# Mutating a helical minibinder against a bacterial HPr domain

The surface covered by this binder was a largely helical patch on a bacterial HPr domain-containing protein. It offered exposed hydrophobic side chains, backbone groups at the starts of helices, and polar and charged residues around them. The binder was an 89-residue minibinder that met this patch with its third and fourth helices.

Target sequence: MKVTIRNRLGLHARAAGKLRNLAEQFQSQITVVSGHTTVNAKSVLGLMALEASQGTQLMLRAEGPDSEQALQALADLIEQRFGESE

Starting binder sequence: SPRRRRRMRALKRAIERIVREADSPEEAAEAVLEAVKELFENGTITEDELDEVLQELLNEAEDGDDEDEYEFFLIFLELFVKLLKREAQ

The predicted pose of the binder on its target:
Amino acid sequence: MKVTIRNRLGLHARAAGKLRNLAEQFQSQITVVSGHTTVNAKSVLGLMALEASQGTQLMLRAEGPDSEQALQALADLIEQRFGESE
Amino acid sequence: SPRRRRRMRALKRAIERIVREADSPEEAAEAVLEAVKELFENGTITEDELDEVLQELLNEAEDGDDEDEYEFFLIFLELFVKLLKREAQ
């Protein structure tokens, strides 16, 4: 599932923490792909290491019993700017 | 395991102390890197263990009632991740 980072600060510590905490609610294995880099969505260090800025396109992948729900939930969080006003 | 949990609590306390005592987020990031670098090299801790500890500290900082401490921790974490990335190169 393709998503675009929309918040001004991108995938910074606060956003990465929210993404990881949401991902942890799902049983599926979830990965985030940026260019040639793939990281575990349940790793705050991995997510921050992507250095995904505003406008960066990411590929979300999930495998497991709740994969569709996981992808939709993570995409919604990203589309809502991680709850940030900008 | 009890041994893993003890090791992780010790790591958490060490990072908390370094961050609390540092004069700046930059100093905190460099000091934490120095502290964990040897532990990685000798196999005492794993990246998953460090990740779990840092996430716990991030959640605790967010849940606290001191916005300045939270902002300090966020900046520290941003800098620390950048330093870790440079070490891997």

All structures here were modelled, and every verdict on binding was a prediction drawn from those models rather than a measurement.

On binder helix 3, L50 and L54 lay against target L45, while D51 hydrogen-bonded to target S43 and the backbone of V44 and L45. Binder Q55 and N59 reached target N21. Helix 4 ran from target R14, past A13 and M48, to A49 and E51. Each trial was made from, and compared with, the best design up to that point, called the parent. All mutations were in the binder.

## Trial 1: E49D/Q55M

Both mutations fell on helix 3. Binder E49 had no lasting contact with the target, whereas Q55 rested against target R20 and V44 and hydrogen-bonded to N21. The pair was predicted to boost binding greatly, and this design became the parent.

M55 gave up the hydrogen bond, kept R20 and V44, and added target G17. Binder D51 also gained contact with target V44, and binder L84 with target L45. A glycine leaves a hollow on a helix surface, which a flexible, nonpolar methionine could plausibly fill. D49 stayed off the interface, although this trial alone could not separate the two mutations.

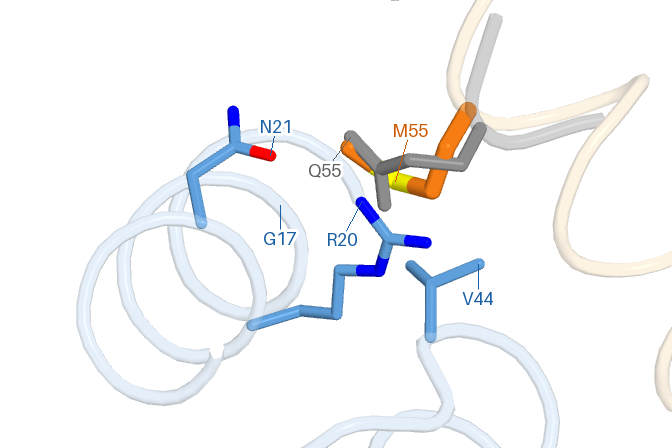
Q55M is shown with target G17, R20, N21 and V44, with the old side chain in gray, the new one in orange and target residues in blue. Throughout, dashed lines are the polar contacts of just the one model drawn; a bond that most other predictions lack is treated as absent in the text.

## Trial 2: D51E/M55E/L74D/E78H

In the parent, D51 held target S43, V44 and L45, and M55 covered target G17, R20 and V44. On helix 4, L74 touched target A13 and R14, and E78 met target H12, A13 and M48. The combination was computed to be strongly unfavorable and was dropped.

The binder could no longer be placed reliably on the target, so there were no new contacts to inspect. Putting carboxylates where nonpolar side chains had been may have carried a desolvation cost, but any of the four mutations could have contributed.

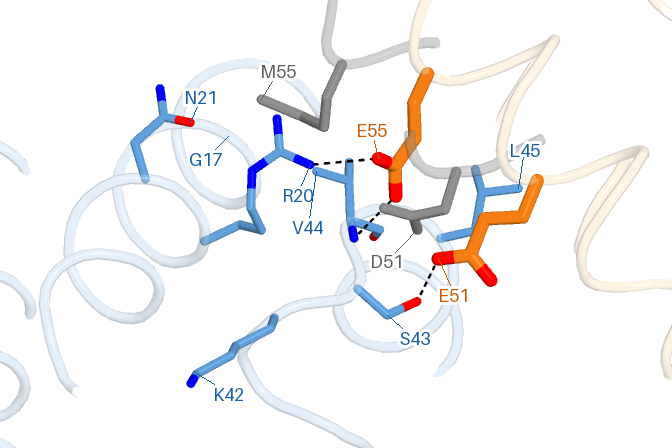
D51E and M55E are shown with target G17, R20, N21, K42, S43, V44 and L45.

## Trial 3: E47F

Binder E47, on helix 3, only grazed target L45. Phenylalanine here was expected to enhance affinity, and it was carried forward.

The ring settled against L45, joining binder L50 and L54 around that side chain. The contacts that binder D51 and L84 had gained in trial 1 disappeared. An aromatic ring covers an exposed leucine better than a carboxylate does, which probably outweighed those losses.

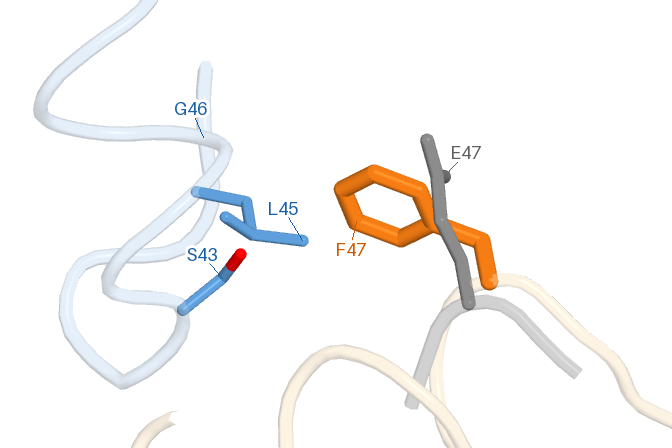
E47F is shown beside target S43, L45 and G46.

## Trial 4: M55G/Y70W

Binder M55 spanned target G17, R20 and V44, while Y70 on helix 4 lay along target R14. Together the mutations were predicted to impair binding severely, so the parent stood.

W70 still contacted R14, but G55 hardly reached R20 and V44, and binder L74 and L77 both lost target A13. Glycine removes the side chain and tends to destabilize a helix, making it a plausible cause, though the bulkier tryptophan was never tested alone.

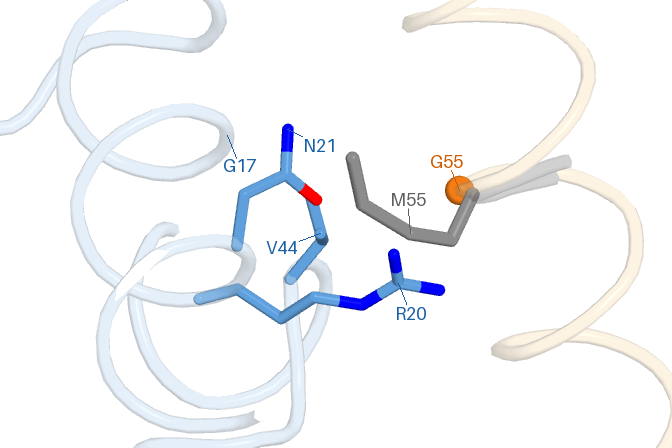
M55G is shown with target G17, R20, N21 and V44.

## Trial 5: F47E/M55Q/E67D/Y70E

Binder F47 covered target L45, and M55 sat over target G17, R20 and V44. Target R14 formed a salt bridge with binder E67 and leaned on binder Y70. A large reduction in affinity was expected for this set, which was discarded.

E47 let go of L45, and Q55 missed G17. E70 formed a salt bridge with R14, but the shorter D67 no longer did. Binder L74 also lost target A13 and R14, and binder K85 lost its packing against target A49. The design apparently swapped one salt bridge for another while shedding nonpolar contact.

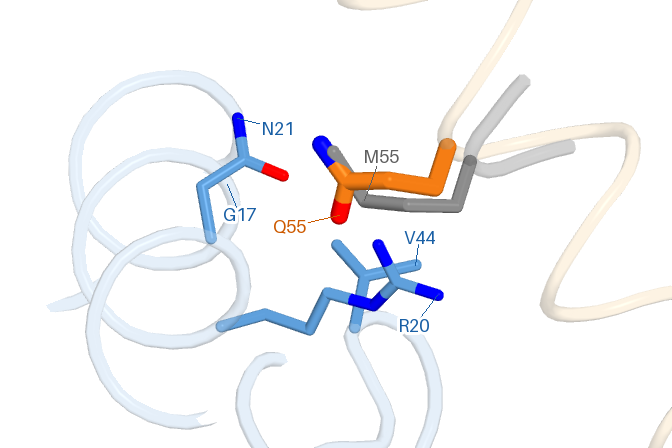
M55Q, one mutation of this set, is shown with target G17, R20, N21 and V44.

## Trial 6: M55Q

Here the only change was at binder M55, the neighbor of target G17, R20 and V44. Returning to glutamine was predicted to diminish binding, and methionine stayed.

Q55 kept R20 and V44 and recovered its hydrogen bond to target N21, but did not touch G17. Because binder D49 was unchanged, this comparison isolated a benefit of methionine. Nonpolar coverage of G17 seemed to be worth more than a surface hydrogen bond, for which water competes.

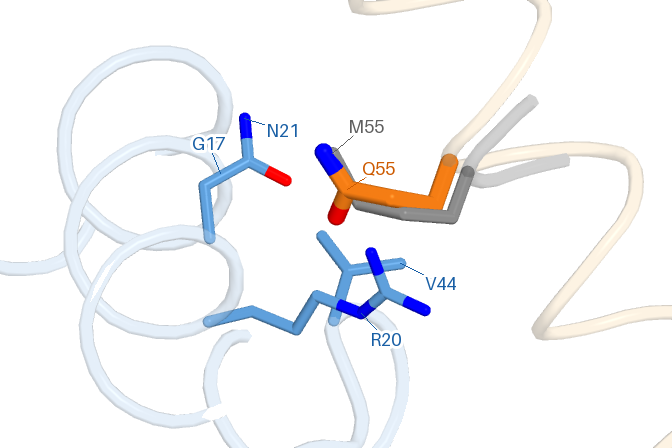
The single mutation M55Q is shown with target G17, R20, N21 and V44.

## Trial 7: M55R/E67D/Y70E/K85F

Binder M55 contacted target G17, R20 and V44, and binder E67 and Y70 engaged target R14. Late in helix 4, K85 hydrogen-bonded to the backbone of target A49 and paired with target E51. This set was computed to be highly unfavorable, leaving the parent in place.

R55 brought a positive charge close to R20, and E70 replaced position 67 as a salt-bridge partner of R14. F85 touched target L45 and A49 but lacked the lysine's polar links. Binder E62 gained a salt bridge to R14, while binder N59 and L74 lost their target contacts. Charge repulsion was likely one of several costs.

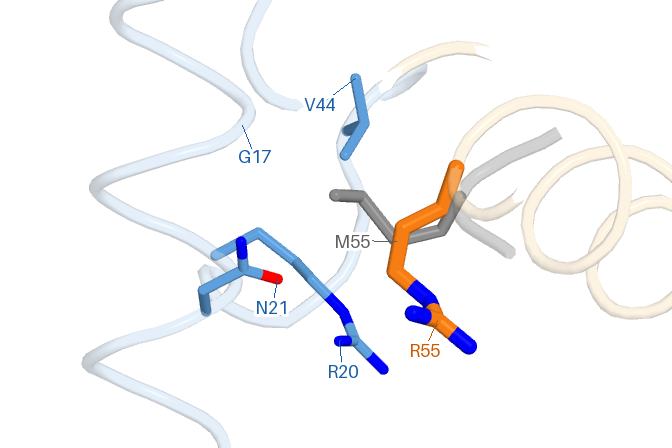
M55R is shown with target G17, R20, N21 and V44.

## Trial 8: N59T/E78Y

Binder N59 hydrogen-bonded to target N21. Binder E78 fitted among target H12, A13 and M48, with a hydrogen bond to the A13 backbone. The double mutation was expected to reduce affinity sharply and was not kept.

T59 made no stable contact, and Y78 only brushed M48. Binder L74 came away from target A13 and R14, and a new salt bridge from binder K82 to target E51 evidently did not compensate. Either lost hydrogen bond could have mattered.

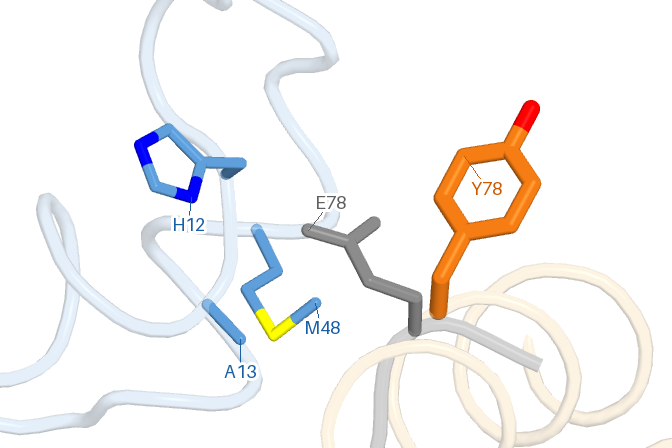
E78Y, one mutation of this pair, is shown with target H12, A13 and M48.

## Trial 9: E78Y

This trial changed only binder E78, next to target H12, A13 and M48, and left binder N59 intact. Tyrosine was predicted to diminish binding greatly, so glutamate remained.

Y78 again made only marginal contact with M48. Binder L74 lost target R14, while binder F80 picked up target L45. E78Y was therefore enough for a large predicted penalty without N59T. The ring probably fitted poorly where glutamate had approached the A13 backbone.

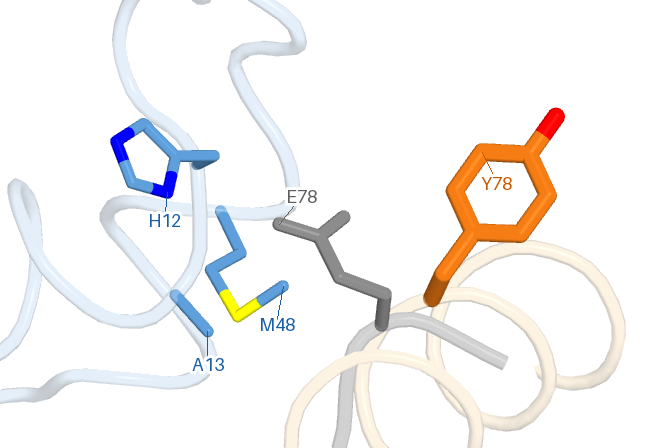
The single mutation E78Y is shown with target H12, A13 and M48.

## Trial 10: D51H

Binder D51 hydrogen-bonded to target S43 and to the backbone of V44 and L45. Histidine was computed to be very unfavorable here, and the parent was retained.

The modelling gave no dependable binding arrangement for this variant. V44 and L45 begin a target helix, where backbone NH groups lack their usual partners. A short carboxylate suits such a site, and a larger, mostly neutral histidine presumably could not cap it in the same way.

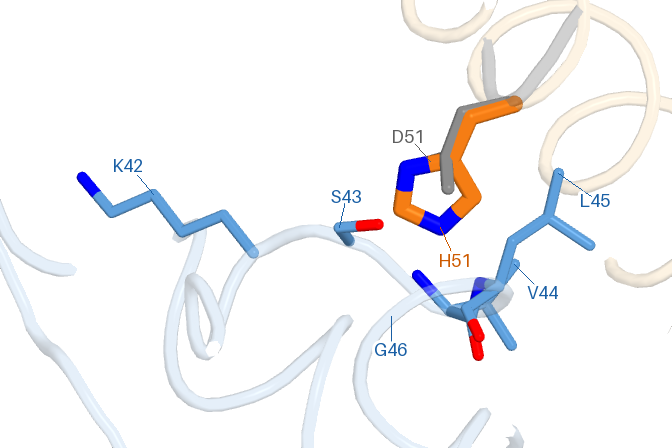
D51H, laid onto the parent's pose, is shown with target K42, S43, V44, L45 and G46.

## Trial 11: L74A

On helix 4, binder L74 rested against target A13 and R14. Trimming it to alanine was predicted to improve binding, and the variant became the new parent.

A74 only skimmed A13, but helix 3 took over nearby: binder L58 met A13, and binder E62 lay against R14 and formed a salt bridge with it. Binder L77 lost A13, and binder E78 lost target H12. The smaller side chain may have let the helices seat differently, which would mean that the leucine had been obstructing better contacts than it made.

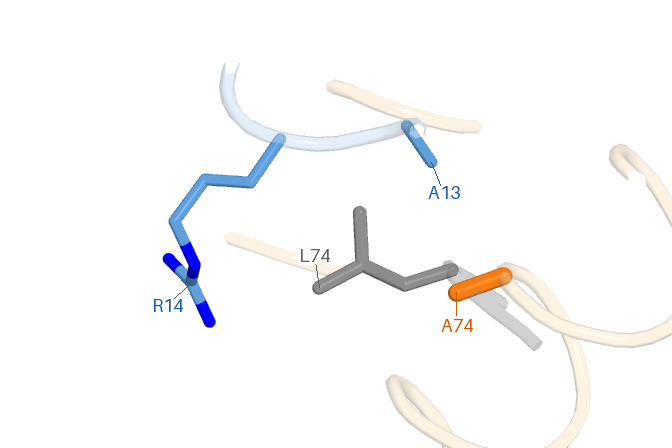
L74A is shown with target A13 and R14.

## Trial 12: E41D/F47E/D49E/E78D

Binder E41, on helix 2, and D49 had no regular target partners. Binder F47 covered target L45, and E78 now touched only target M48. These mutations were expected to reduce affinity substantially and were set aside.

E47 scarcely reached L45. D78 kept M48 and hydrogen-bonded to the backbone of target A13, which binder L77 also touched again. However, the contacts that binder L58 and E62 had gained in trial 11 vanished. Losing those along with the aromatic ring could explain the result, though no single mutation was isolated.

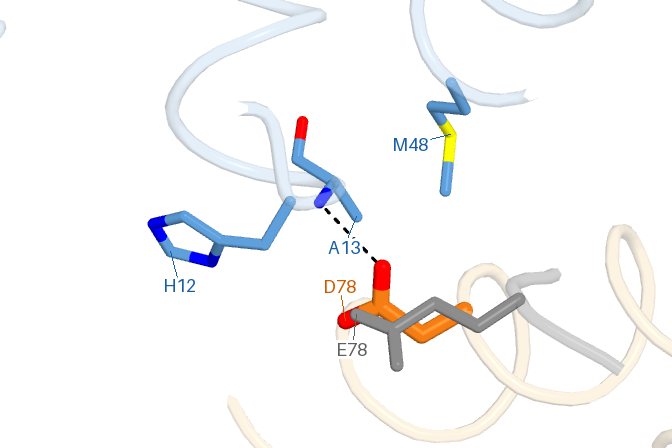
E78D is shown with target H12, A13 and M48.

## Trial 13: L58A

Binder L58, on helix 3, had been in contact with target A13 since trial 11. Alanine in its place was predicted to impair binding markedly, and leucine was kept.

A58 did not reach the target. The hydrogen bond from binder N59 to target N21 and a salt bridge from binder K82 to target E51 were also lost. These wider effects suggested that L58 helped set the binder's position, in contrast to L74, where the same truncation had been favored.

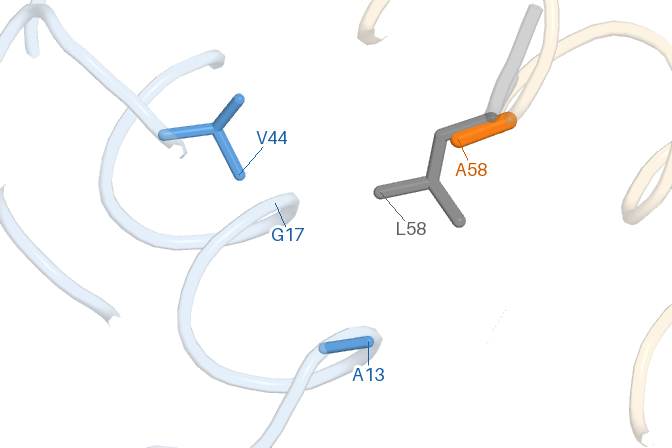
L58A is shown with target A13, G17 and V44.

## Trial 14: L50G/L77M/E78F/L84Y

Binder L50 lay against target L45, which binder L84 touched only lightly. Binder L77 and E78 both contacted target M48. The set was computed to be strongly unfavorable and went no further.

No well-defined complex emerged. Glycine could have weakened helix 3 and uncovered L45, and the new rings on helix 4 could have caused crowding, but the individual effects remained unknown.

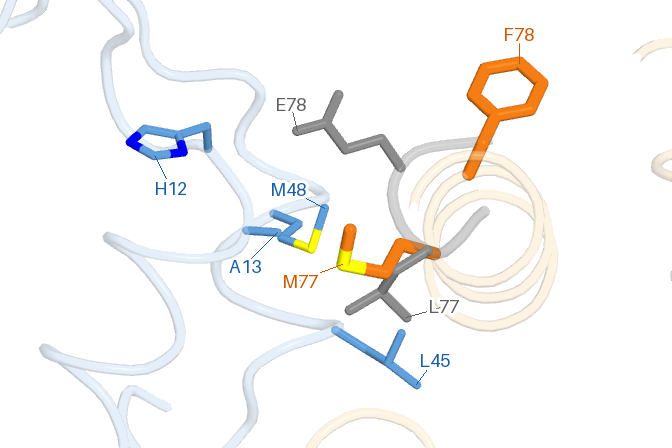
L77M and E78F are shown with target H12, A13, L45 and M48.

## Trial 15: L50P

Binder L50 belonged to the hydrophobic group around target L45 and directly preceded binder D51. With proline there, affinity was expected to be greatly reduced, so the parent was unchanged.

The binder's placement became uncertain. Proline lacks the backbone NH needed for helical hydrogen bonding, so it may have distorted helix 3 beside D51 as well as removing the leucine's contact.

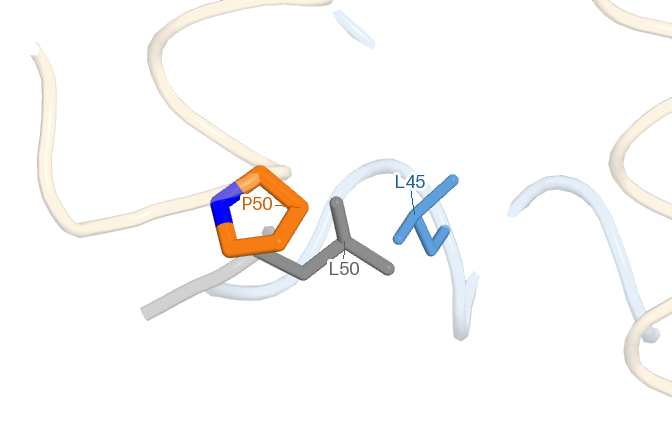
L50P is shown with target L45.

## Trial 16: L50K/E78V

In the parent, L50 touched target L45 and E78 touched target M48. This pair was predicted to diminish binding heavily and was rejected.

Once more there was no trustworthy model of the complex. Lysine would bring charge into a nonpolar cluster, and valine is short and less suited to a helix. Every replacement of L50 had fared badly, consistent with a need for its hydrophobic side chain, although only proline was tested alone.

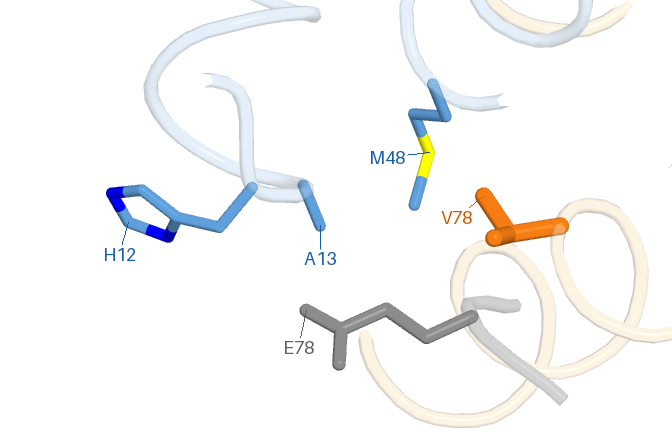
E78V, laid onto the parent's pose, is shown with target H12, A13 and M48.

## Trial 17: M55T

Binder M55 still stretched across target G17, R20 and V44. Threonine was computed to be unfavorable, and methionine was retained.

T55 kept R20 and V44 but missed G17, and binder V81 lost a contact with target L45. As with glutamine, a more polar side chain left G17 uncovered, supporting the idea that methionine's reach and nonpolar character both mattered.

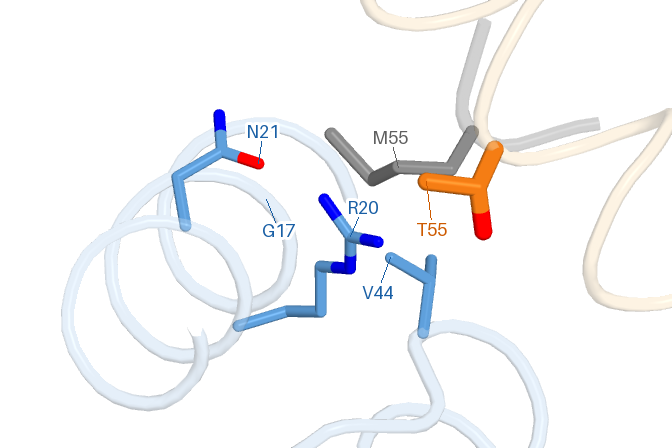
M55T is shown with target G17, R20, N21 and V44.

## Trial 18: N42K/E56D/D63A/E87A

None of these binder residues had a persistent target contact: N42 sat on helix 2, E56 and D63 on helix 3, and E87 on helix 4. Together the mutations were predicted to boost binding, and all four passed into the parent.

The new side chains also stayed off the target, and binder V81 lost its contact with target L45, so the contacts did not explain the gain. A less negative net charge or a change in helix stability might have contributed.

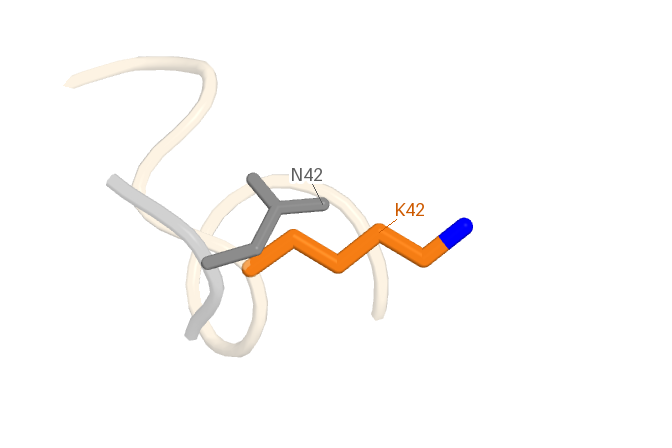
N42K is shown with no target residue close enough to be drawn.

## Trial 19: F47A/M55Q/E62K/E78Y

Binder F47 covered target L45, and M55 covered target G17, R20 and V44. Binder E62 paired with target R14, and binder E78 touched target M48. The combination was expected to reduce affinity greatly and was not adopted.

No reliable docking arrangement was found. M55Q and E78Y had each been unfavorable alone in an earlier parent. Removing the ring beside L45 and putting lysine near R14 probably added to the cost.

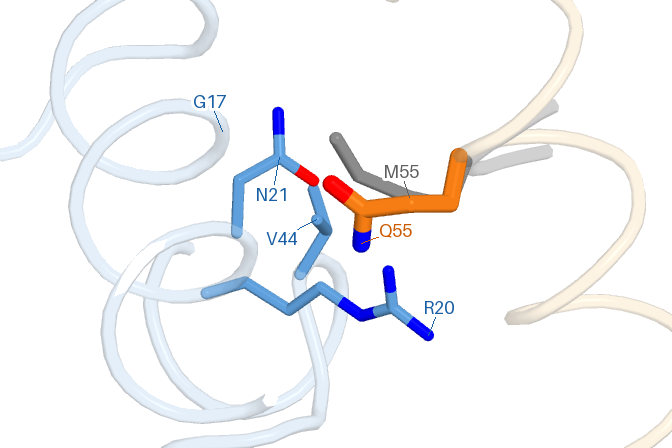
M55Q, from this combination, is shown with target G17, R20, N21 and V44.

## The final design

The best design came from trial 18 and carried N42K/E47F/E49D/Q55M/E56D/D63A/L74A/E87A. Together, these mutations were predicted to improve binding greatly over the start, and the interface was modelled with confidence.

Final binder sequence: SPRRRRRMRALKRAIERIVREADSPEEAAEAVLEAVKELFEKGTITFDDLDEVLMDLLNEAEAGDDEDEYEFFAIFLELFVKLLKRAAQ

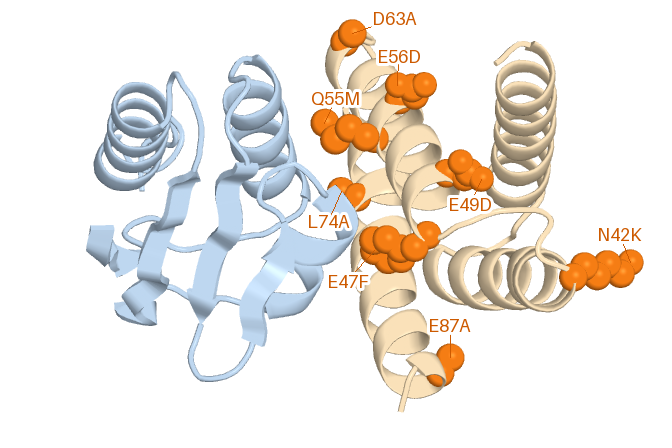
The whole final complex is shown with the target in pale blue, the binder in pale orange and the side chains that differ from the start as orange spheres.

## What this target wants from a binder

On binder helix 3, the predictions favored an aspartate at position 51, bonded to target S43 and the backbone of V44 and L45, with hydrophobic residues on either side. Binder F47, L50 and L54 surrounded target L45, binder M55 reached across target G17, R20 and V44, and binder L58 met target A13. Single mutations supported the choices at 47, 51, 55 and 58, whereas L54 was never varied.

On helix 4, they favored alanine over leucine at 74 and glutamate over tyrosine at 78, with binder L77, E78 and V81 around target M48. Complementary polar groups completed the modelled interface: binder E62 and E67 paired with target R14 alongside binder Y70, binder N59 bonded to target N21, and binder K82 and K85 paired with target E51. Their individual worth was not isolated.

The predictions argued against histidine at 51, shorter or polar replacements at 55, truncation at 58, proline at 50 and an aromatic ring at 78. Glycine in helix 3 and positive charge beside target R14 or R20 also looked worth avoiding, although those changes appeared only in combination with others.